Sequence changes in a minibinder against a 2TM domain-containing protein

The target was a 2TM domain-containing protein from the Terrabacteria group.

Target sequence: MTAYHPSGVTPQDDEAELRQLAVEQLRKKRDLQAHLIAYLLVNAFLNAIWLLTNPEGFYWPMFPLFGWGIGVAFHVWDVYAPAEPAESRIQREMKRLEGH

Starting binder sequence: SEAEIRAKEEELEALQEEIMAEAIEAIPDVFSKIQKGPEIYIESPPEEDPESVPELIETIAEIIEAAGEHFAELAEIRAEILEVKAEIAELEAQ

All structures and binding effects described here were computed, and only experiments could confirm them.

Trial 1. The binder change I19A left computed binding about level. I19, in the binder's first helix, had rested against target T53, whereas the shorter alanine only grazed it. That contact apparently contributed little, and the starting design remained the parent sequence.

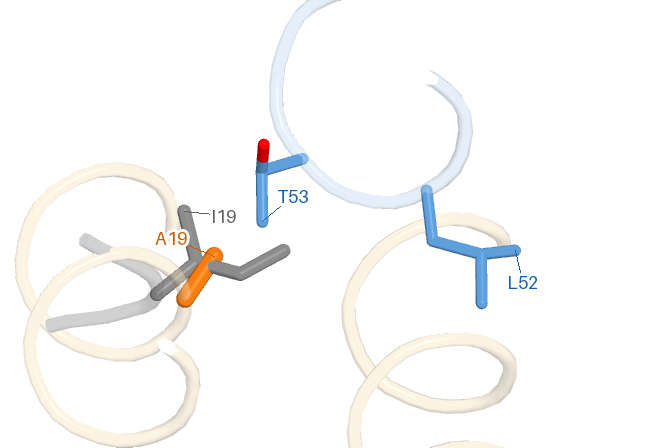
I19A near target L52 and T53, with the old side chain in gray, the new one in orange and target residues in blue. Each close-up shows one of several predicted models, with close polar atoms joined by dashes; the text goes by what most predictions agree on, which may be fewer bonds.

Trial 2. With R78K and K85L, both in the second helix, computed binding went down. Binder R78 had lain against target L52 and P55 and hydrogen-bonded to the L52 backbone, while binder K85 only brushed target E56. The variant could not be placed reliably on the target. Lysine keeps arginine's charge but has less reach, and leucine removes a charge near an acidic residue, so either could have mattered. Neither was kept.

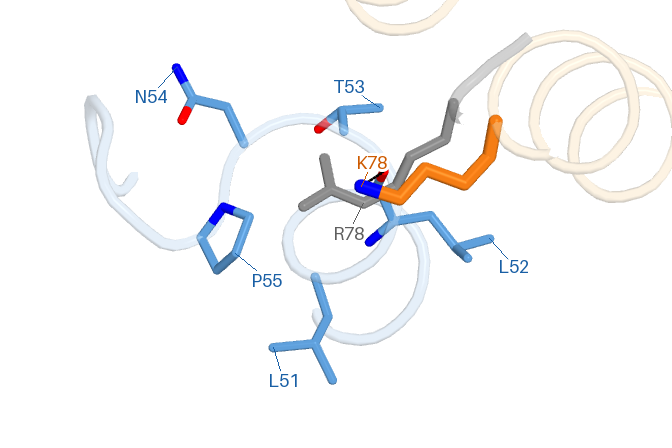
R78K beside target L51, L52, T53, N54 and P55.

Trial 3. Together, A23S, F31I, I42N and R78F were predicted to destabilize the complex and were dropped. In the parent sequence, F31 covered target V42, A23 lay just within reach of target I49 and T53, and I42 skimmed target D31 and A34. Phenylalanine at 78 could not repeat arginine's hydrogen bond, but with so many changes and an uncertain binding mode, no single cause could be assigned.

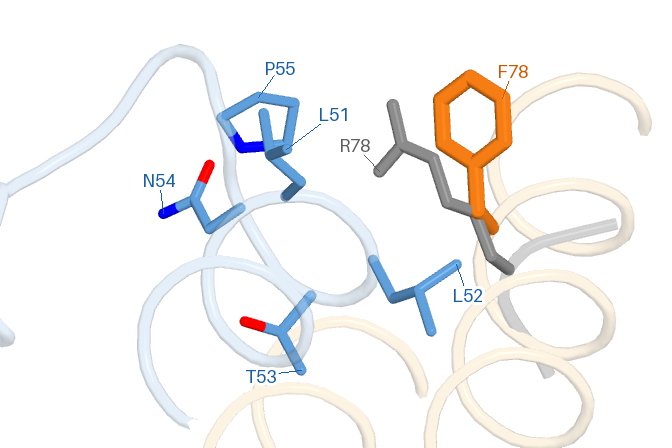
R78F superimposed on the parent pose, with target L51, L52, T53, N54 and P55.

Trial 4. F31P with R78Y lowered computed binding. Proline lacks the backbone NH that a helix needs, so it may have distorted the first helix where F31 had met target V42. Tyrosine put a rigid ring in place of the flexible arginine beside target L52 and P55. No dependable pose emerged to distinguish these explanations, and the parent sequence stood.

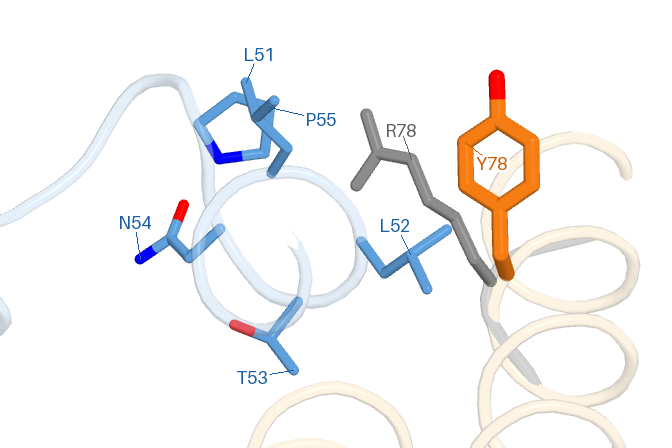
R78Y laid over the parent pose, near target L51, L52, T53, N54 and P55.

Trial 5. Computed binding fell with I19L and I34F, and both were discarded. Binder I19 had contacted target T53, and binder I34 had nestled against target L41 and V42. The variant's position was unresolved. Since 19 had tolerated alanine, crowding by the larger ring at 34 was a plausible cause, although it was not tested alone.

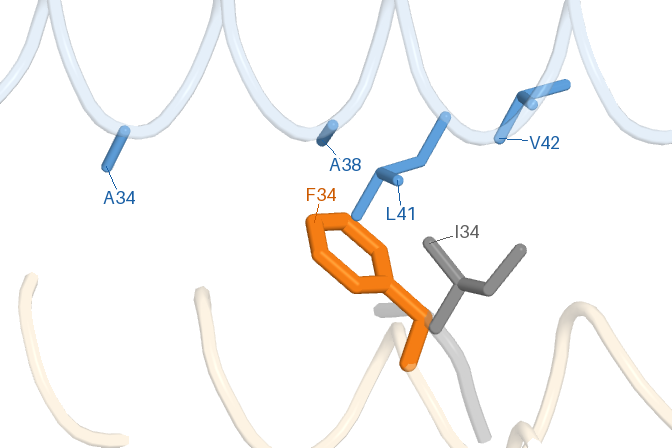
I34F overlaid on the parent pose, with target A34, A38, L41 and V42.

Trial 6. The pair Y41L and F71A was predicted to destabilize the complex. Binder Y41 had leaned on target R30, and binder F71, in the second helix, had filled a hydrophobic patch formed by target F45, A48, I49 and L52. Removing both rings probably gave up too much contact surface, though the variant had no trustworthy pose in which to check this. The parent sequence was retained.

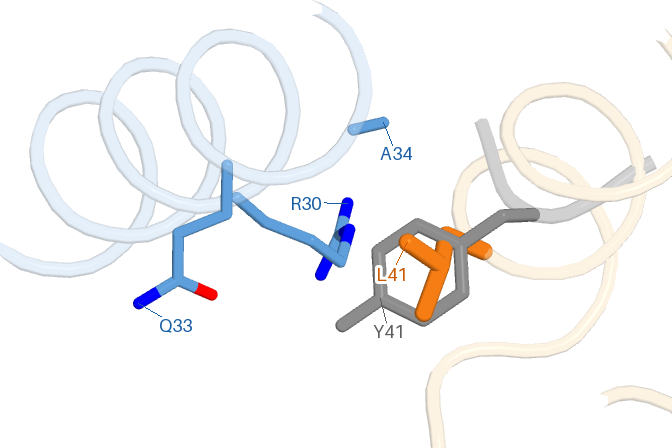
Y41L near target R30, Q33 and A34.

Trial 7. R78I alone sent computed binding down, left the binder's placement uncertain and was not kept. Isoleucine is short and branched near the backbone, and cannot offer a side-chain hydrogen bond to target L52. Hydrophobicity was evidently not enough next to L52 and P55, where a long, flexible side chain with a polar tip seemed a better fit.

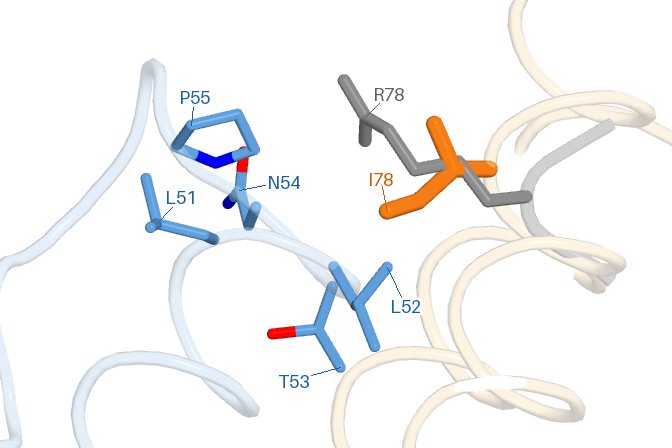
R78I mapped onto the parent pose, beside target L51, L52, T53, N54 and P55.

Trial 8. With P38V and E58Q, computed binding went up, and the variant became the parent sequence. Binder P38 had sat against target A34, whereas V38 made only a glancing contact with target A38. Neither E58 nor Q58, in the second helix, held a steady contact. The contacts therefore did not explain the gain. Removing a proline may have relaxed the first helix, but the changes were not separated.

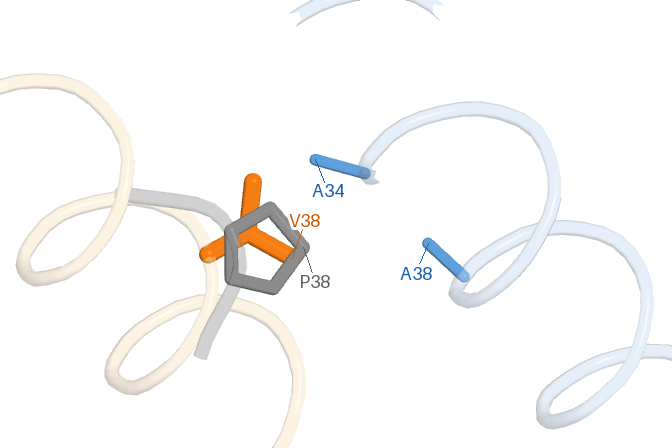
P38V next to target A34 and A38.

Trial 9. F71L was predicted to stabilize the complex and was carried forward. Leucine preserved the contacts with target F45 and A48 that phenylalanine made in the parent sequence. In addition, binder A67 came against target F45, and binder R78 regained contact with target L52. A smaller but still substantial hydrophobic side chain may have let the second helix settle closer to the target.

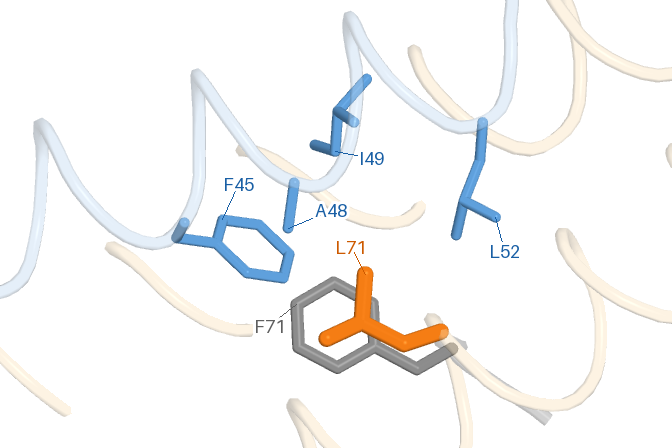
F71L among target F45, A48, I49 and L52.

Trial 10. F31Y with R78K made no appreciable difference to computed binding, so the parent sequence stayed. Y31 still met target V42 but lost F31's contact with L46. K78 only skimmed target L52, T53 and P55, where arginine had sat firmly on L52 and P55. Elsewhere, binder A26 gained target F45 and binder I34 gained target V42, while binder M20 lost target T53. These shifts may have cancelled out, and lysine at 78 was tolerable in this setting.

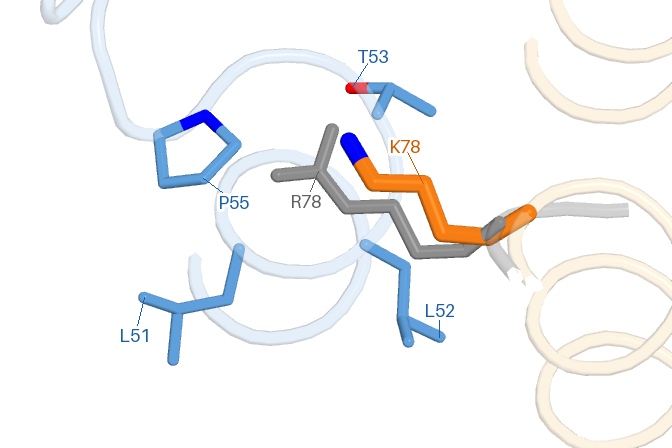
R78K with target L51, L52, T53 and P55.

Trial 11. I42T and I64K raised computed binding, giving a new parent sequence. Binder I42, in the first helix, had contacted target A34, and T42 lay against target D31 instead. A small polar side chain plausibly suited that acidic neighbor. Binder position 64 made no lasting target contact as isoleucine or lysine, so any effect there was probably indirect. Neither change could be credited alone.

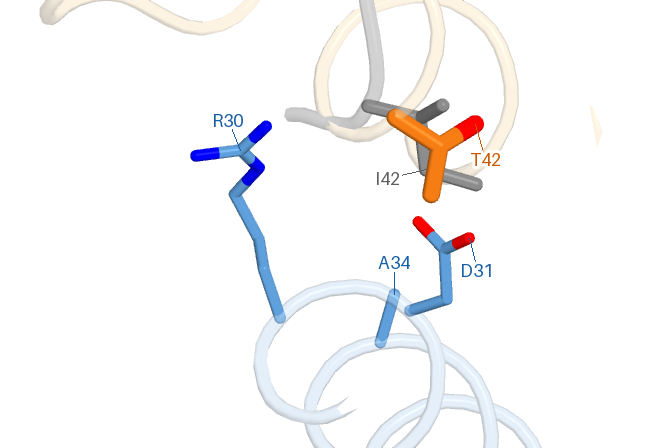
I42T near target R30, D31 and A34.

Trial 12. Computed binding dropped sharply with A26V, I27L, E48L and K85I, and all were set aside. Binder E48, in the loop between the helices, had formed salt bridges with target R27 and R30, which leucine cannot do. Binder I27 had fitted against target L46 and I49, A26 had just reached target F45, and K85 had no persistent partner. The variant lacked a credible pose. Lost charge pairing and a poorer fit along the first helix were both possible causes.

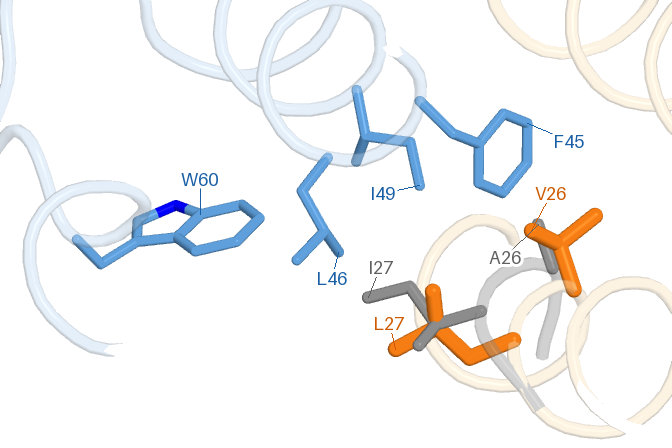
I27L and A26V with target F45, L46, I49 and W60.

Trial 13. A26Q with K85F was predicted to destabilize the complex and was not adopted. Q26 touched target F45 as lightly as alanine had, and position 85 still had no steady partner. Binder L74 even gained a contact with target I49, so the contacts did not account for the decline. A larger, polar side chain may have been poorly suited to the hydrophobic surface beside 26.

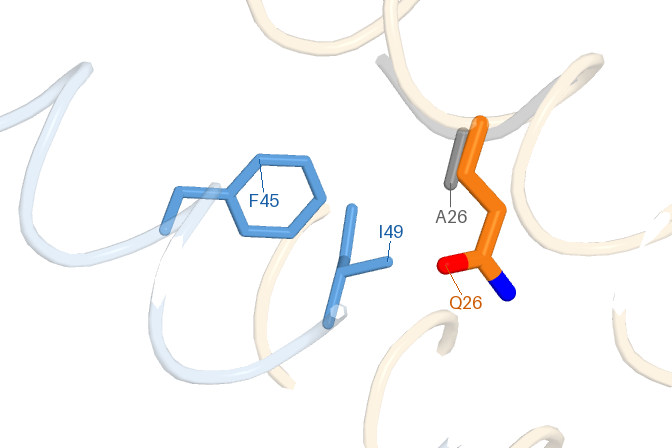
A26Q beside target F45 and I49.

Trial 14. A23S and L71H brought computed binding far down, and the parent sequence was kept. Binder L71 had occupied the patch of target F45, A48 and L52, while A23 lay at the edge of target I49 and T53. The variant could not be positioned with confidence. Both changes put polar groups near hydrophobic surface, where shedding water would be costly. Histidine affected the more extensive contact, but A23S had also appeared in an earlier unfavorable combination.

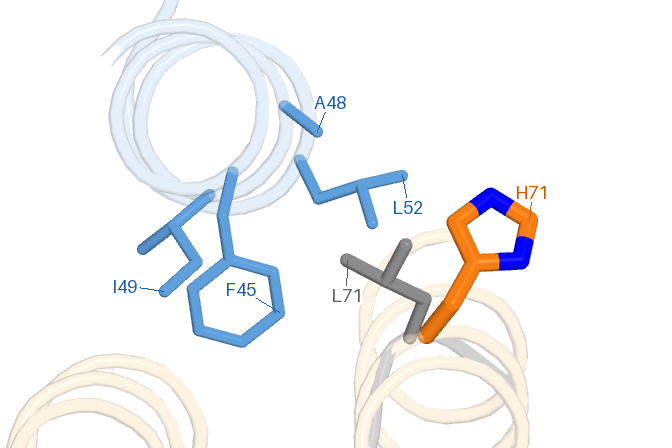
L71H superimposed on the parent pose, among target F45, A48, I49 and L52.

Trial 15. The combination I19S, F31V, E39T and E69D was predicted to stabilize the complex and became the parent sequence. S19 only brushed target L52 and T53, giving up isoleucine's firmer contact with T53. V31 held target V42 as phenylalanine had, and positions 39 and 69 had no steady target contact before or after. Binder L74 gained target I49. Smaller side chains may have allowed the helices to seat better, but the individual contributions were unknown.

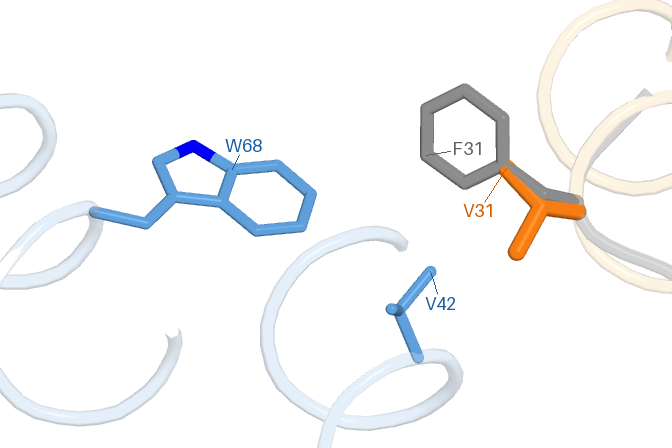
F31V near target V42 and W68.

Trial 16. A26L alone caused a large fall in computed binding and was discarded. In the parent sequence, binder A26 sat directly against target F45, and with leucine no reliable binding mode was found. There was probably room for little more than a methyl group, a reading consistent with the declines in the variants carrying valine or glutamine here.

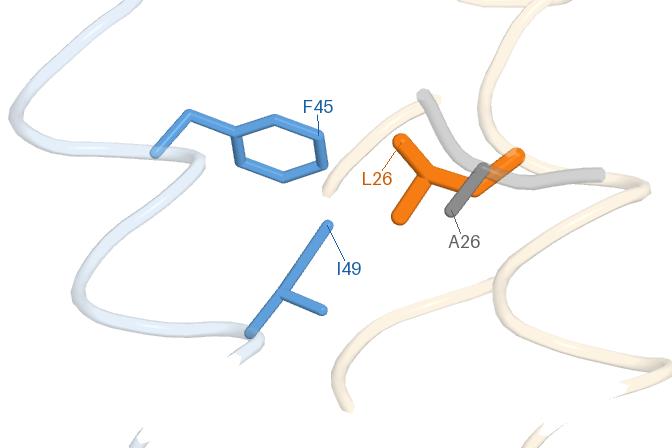
A26L laid over the parent pose, with target F45 and I49.

The best design was the one from trial 15, carrying I19S, F31V, P38V, E39T, I42T, E58Q, I64K, E69D and F71L. Its computed binding was far above that of the starting design, and its interface was predicted with confidence.

Final binder sequence: SEAEIRAKEEELEALQEESMAEAIEAIPDVVSKIQKGVTIYTESPPEEDPESVPELIQTIAEIKEAAGDHLAELAEIRAEILEVKAEIAELEAQ

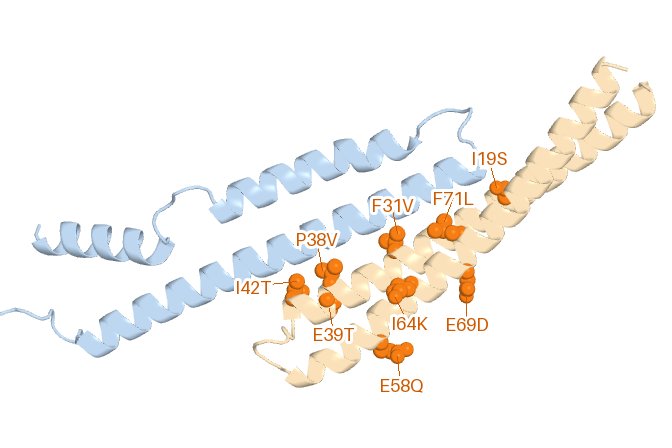
The whole final complex, with the target in pale blue, the binder in pale orange and side chains that differ from the start as orange spheres.

The predictions favored a closely fitting hydrophobic face spread over both binder helices. On the first, A26 and V30 met target F45, I27 met L46 and I49, V31 met V42, and I34 met A38, L41 and V42. On the second, binder A67 met target F45, L71 met F45, A48 and L52, L74 met I49 and L52, and A75 met L52. The clearest preferences, each from a single change, were alanine over leucine at 26, leucine over phenylalanine at 71, and arginine over isoleucine at 78. R78 ended against target P55 without its original hydrogen bond, so its length and flexibility may have mattered more than that bond.

At the polar end of the site, the favored design kept acidic loop residues, with binder E47 paired with target R30, and binder E48 with target R27 and R30. Binder P45 also rested on target R30. Binder Y41 lay against target R30 and A34 and hydrogen-bonded to Q33, while binder T42 met target D31. Binder position 19 did not need a large hydrophobic side chain.

The predictions argued against added bulk at 26 and a short hydrophobic side chain at 78. More tentatively, because these changes came in combinations, they disfavored rings at 34 or 78, proline at 31, serine at 23, alanine or histidine at 71, and loss of Y41 or of the charge on E48.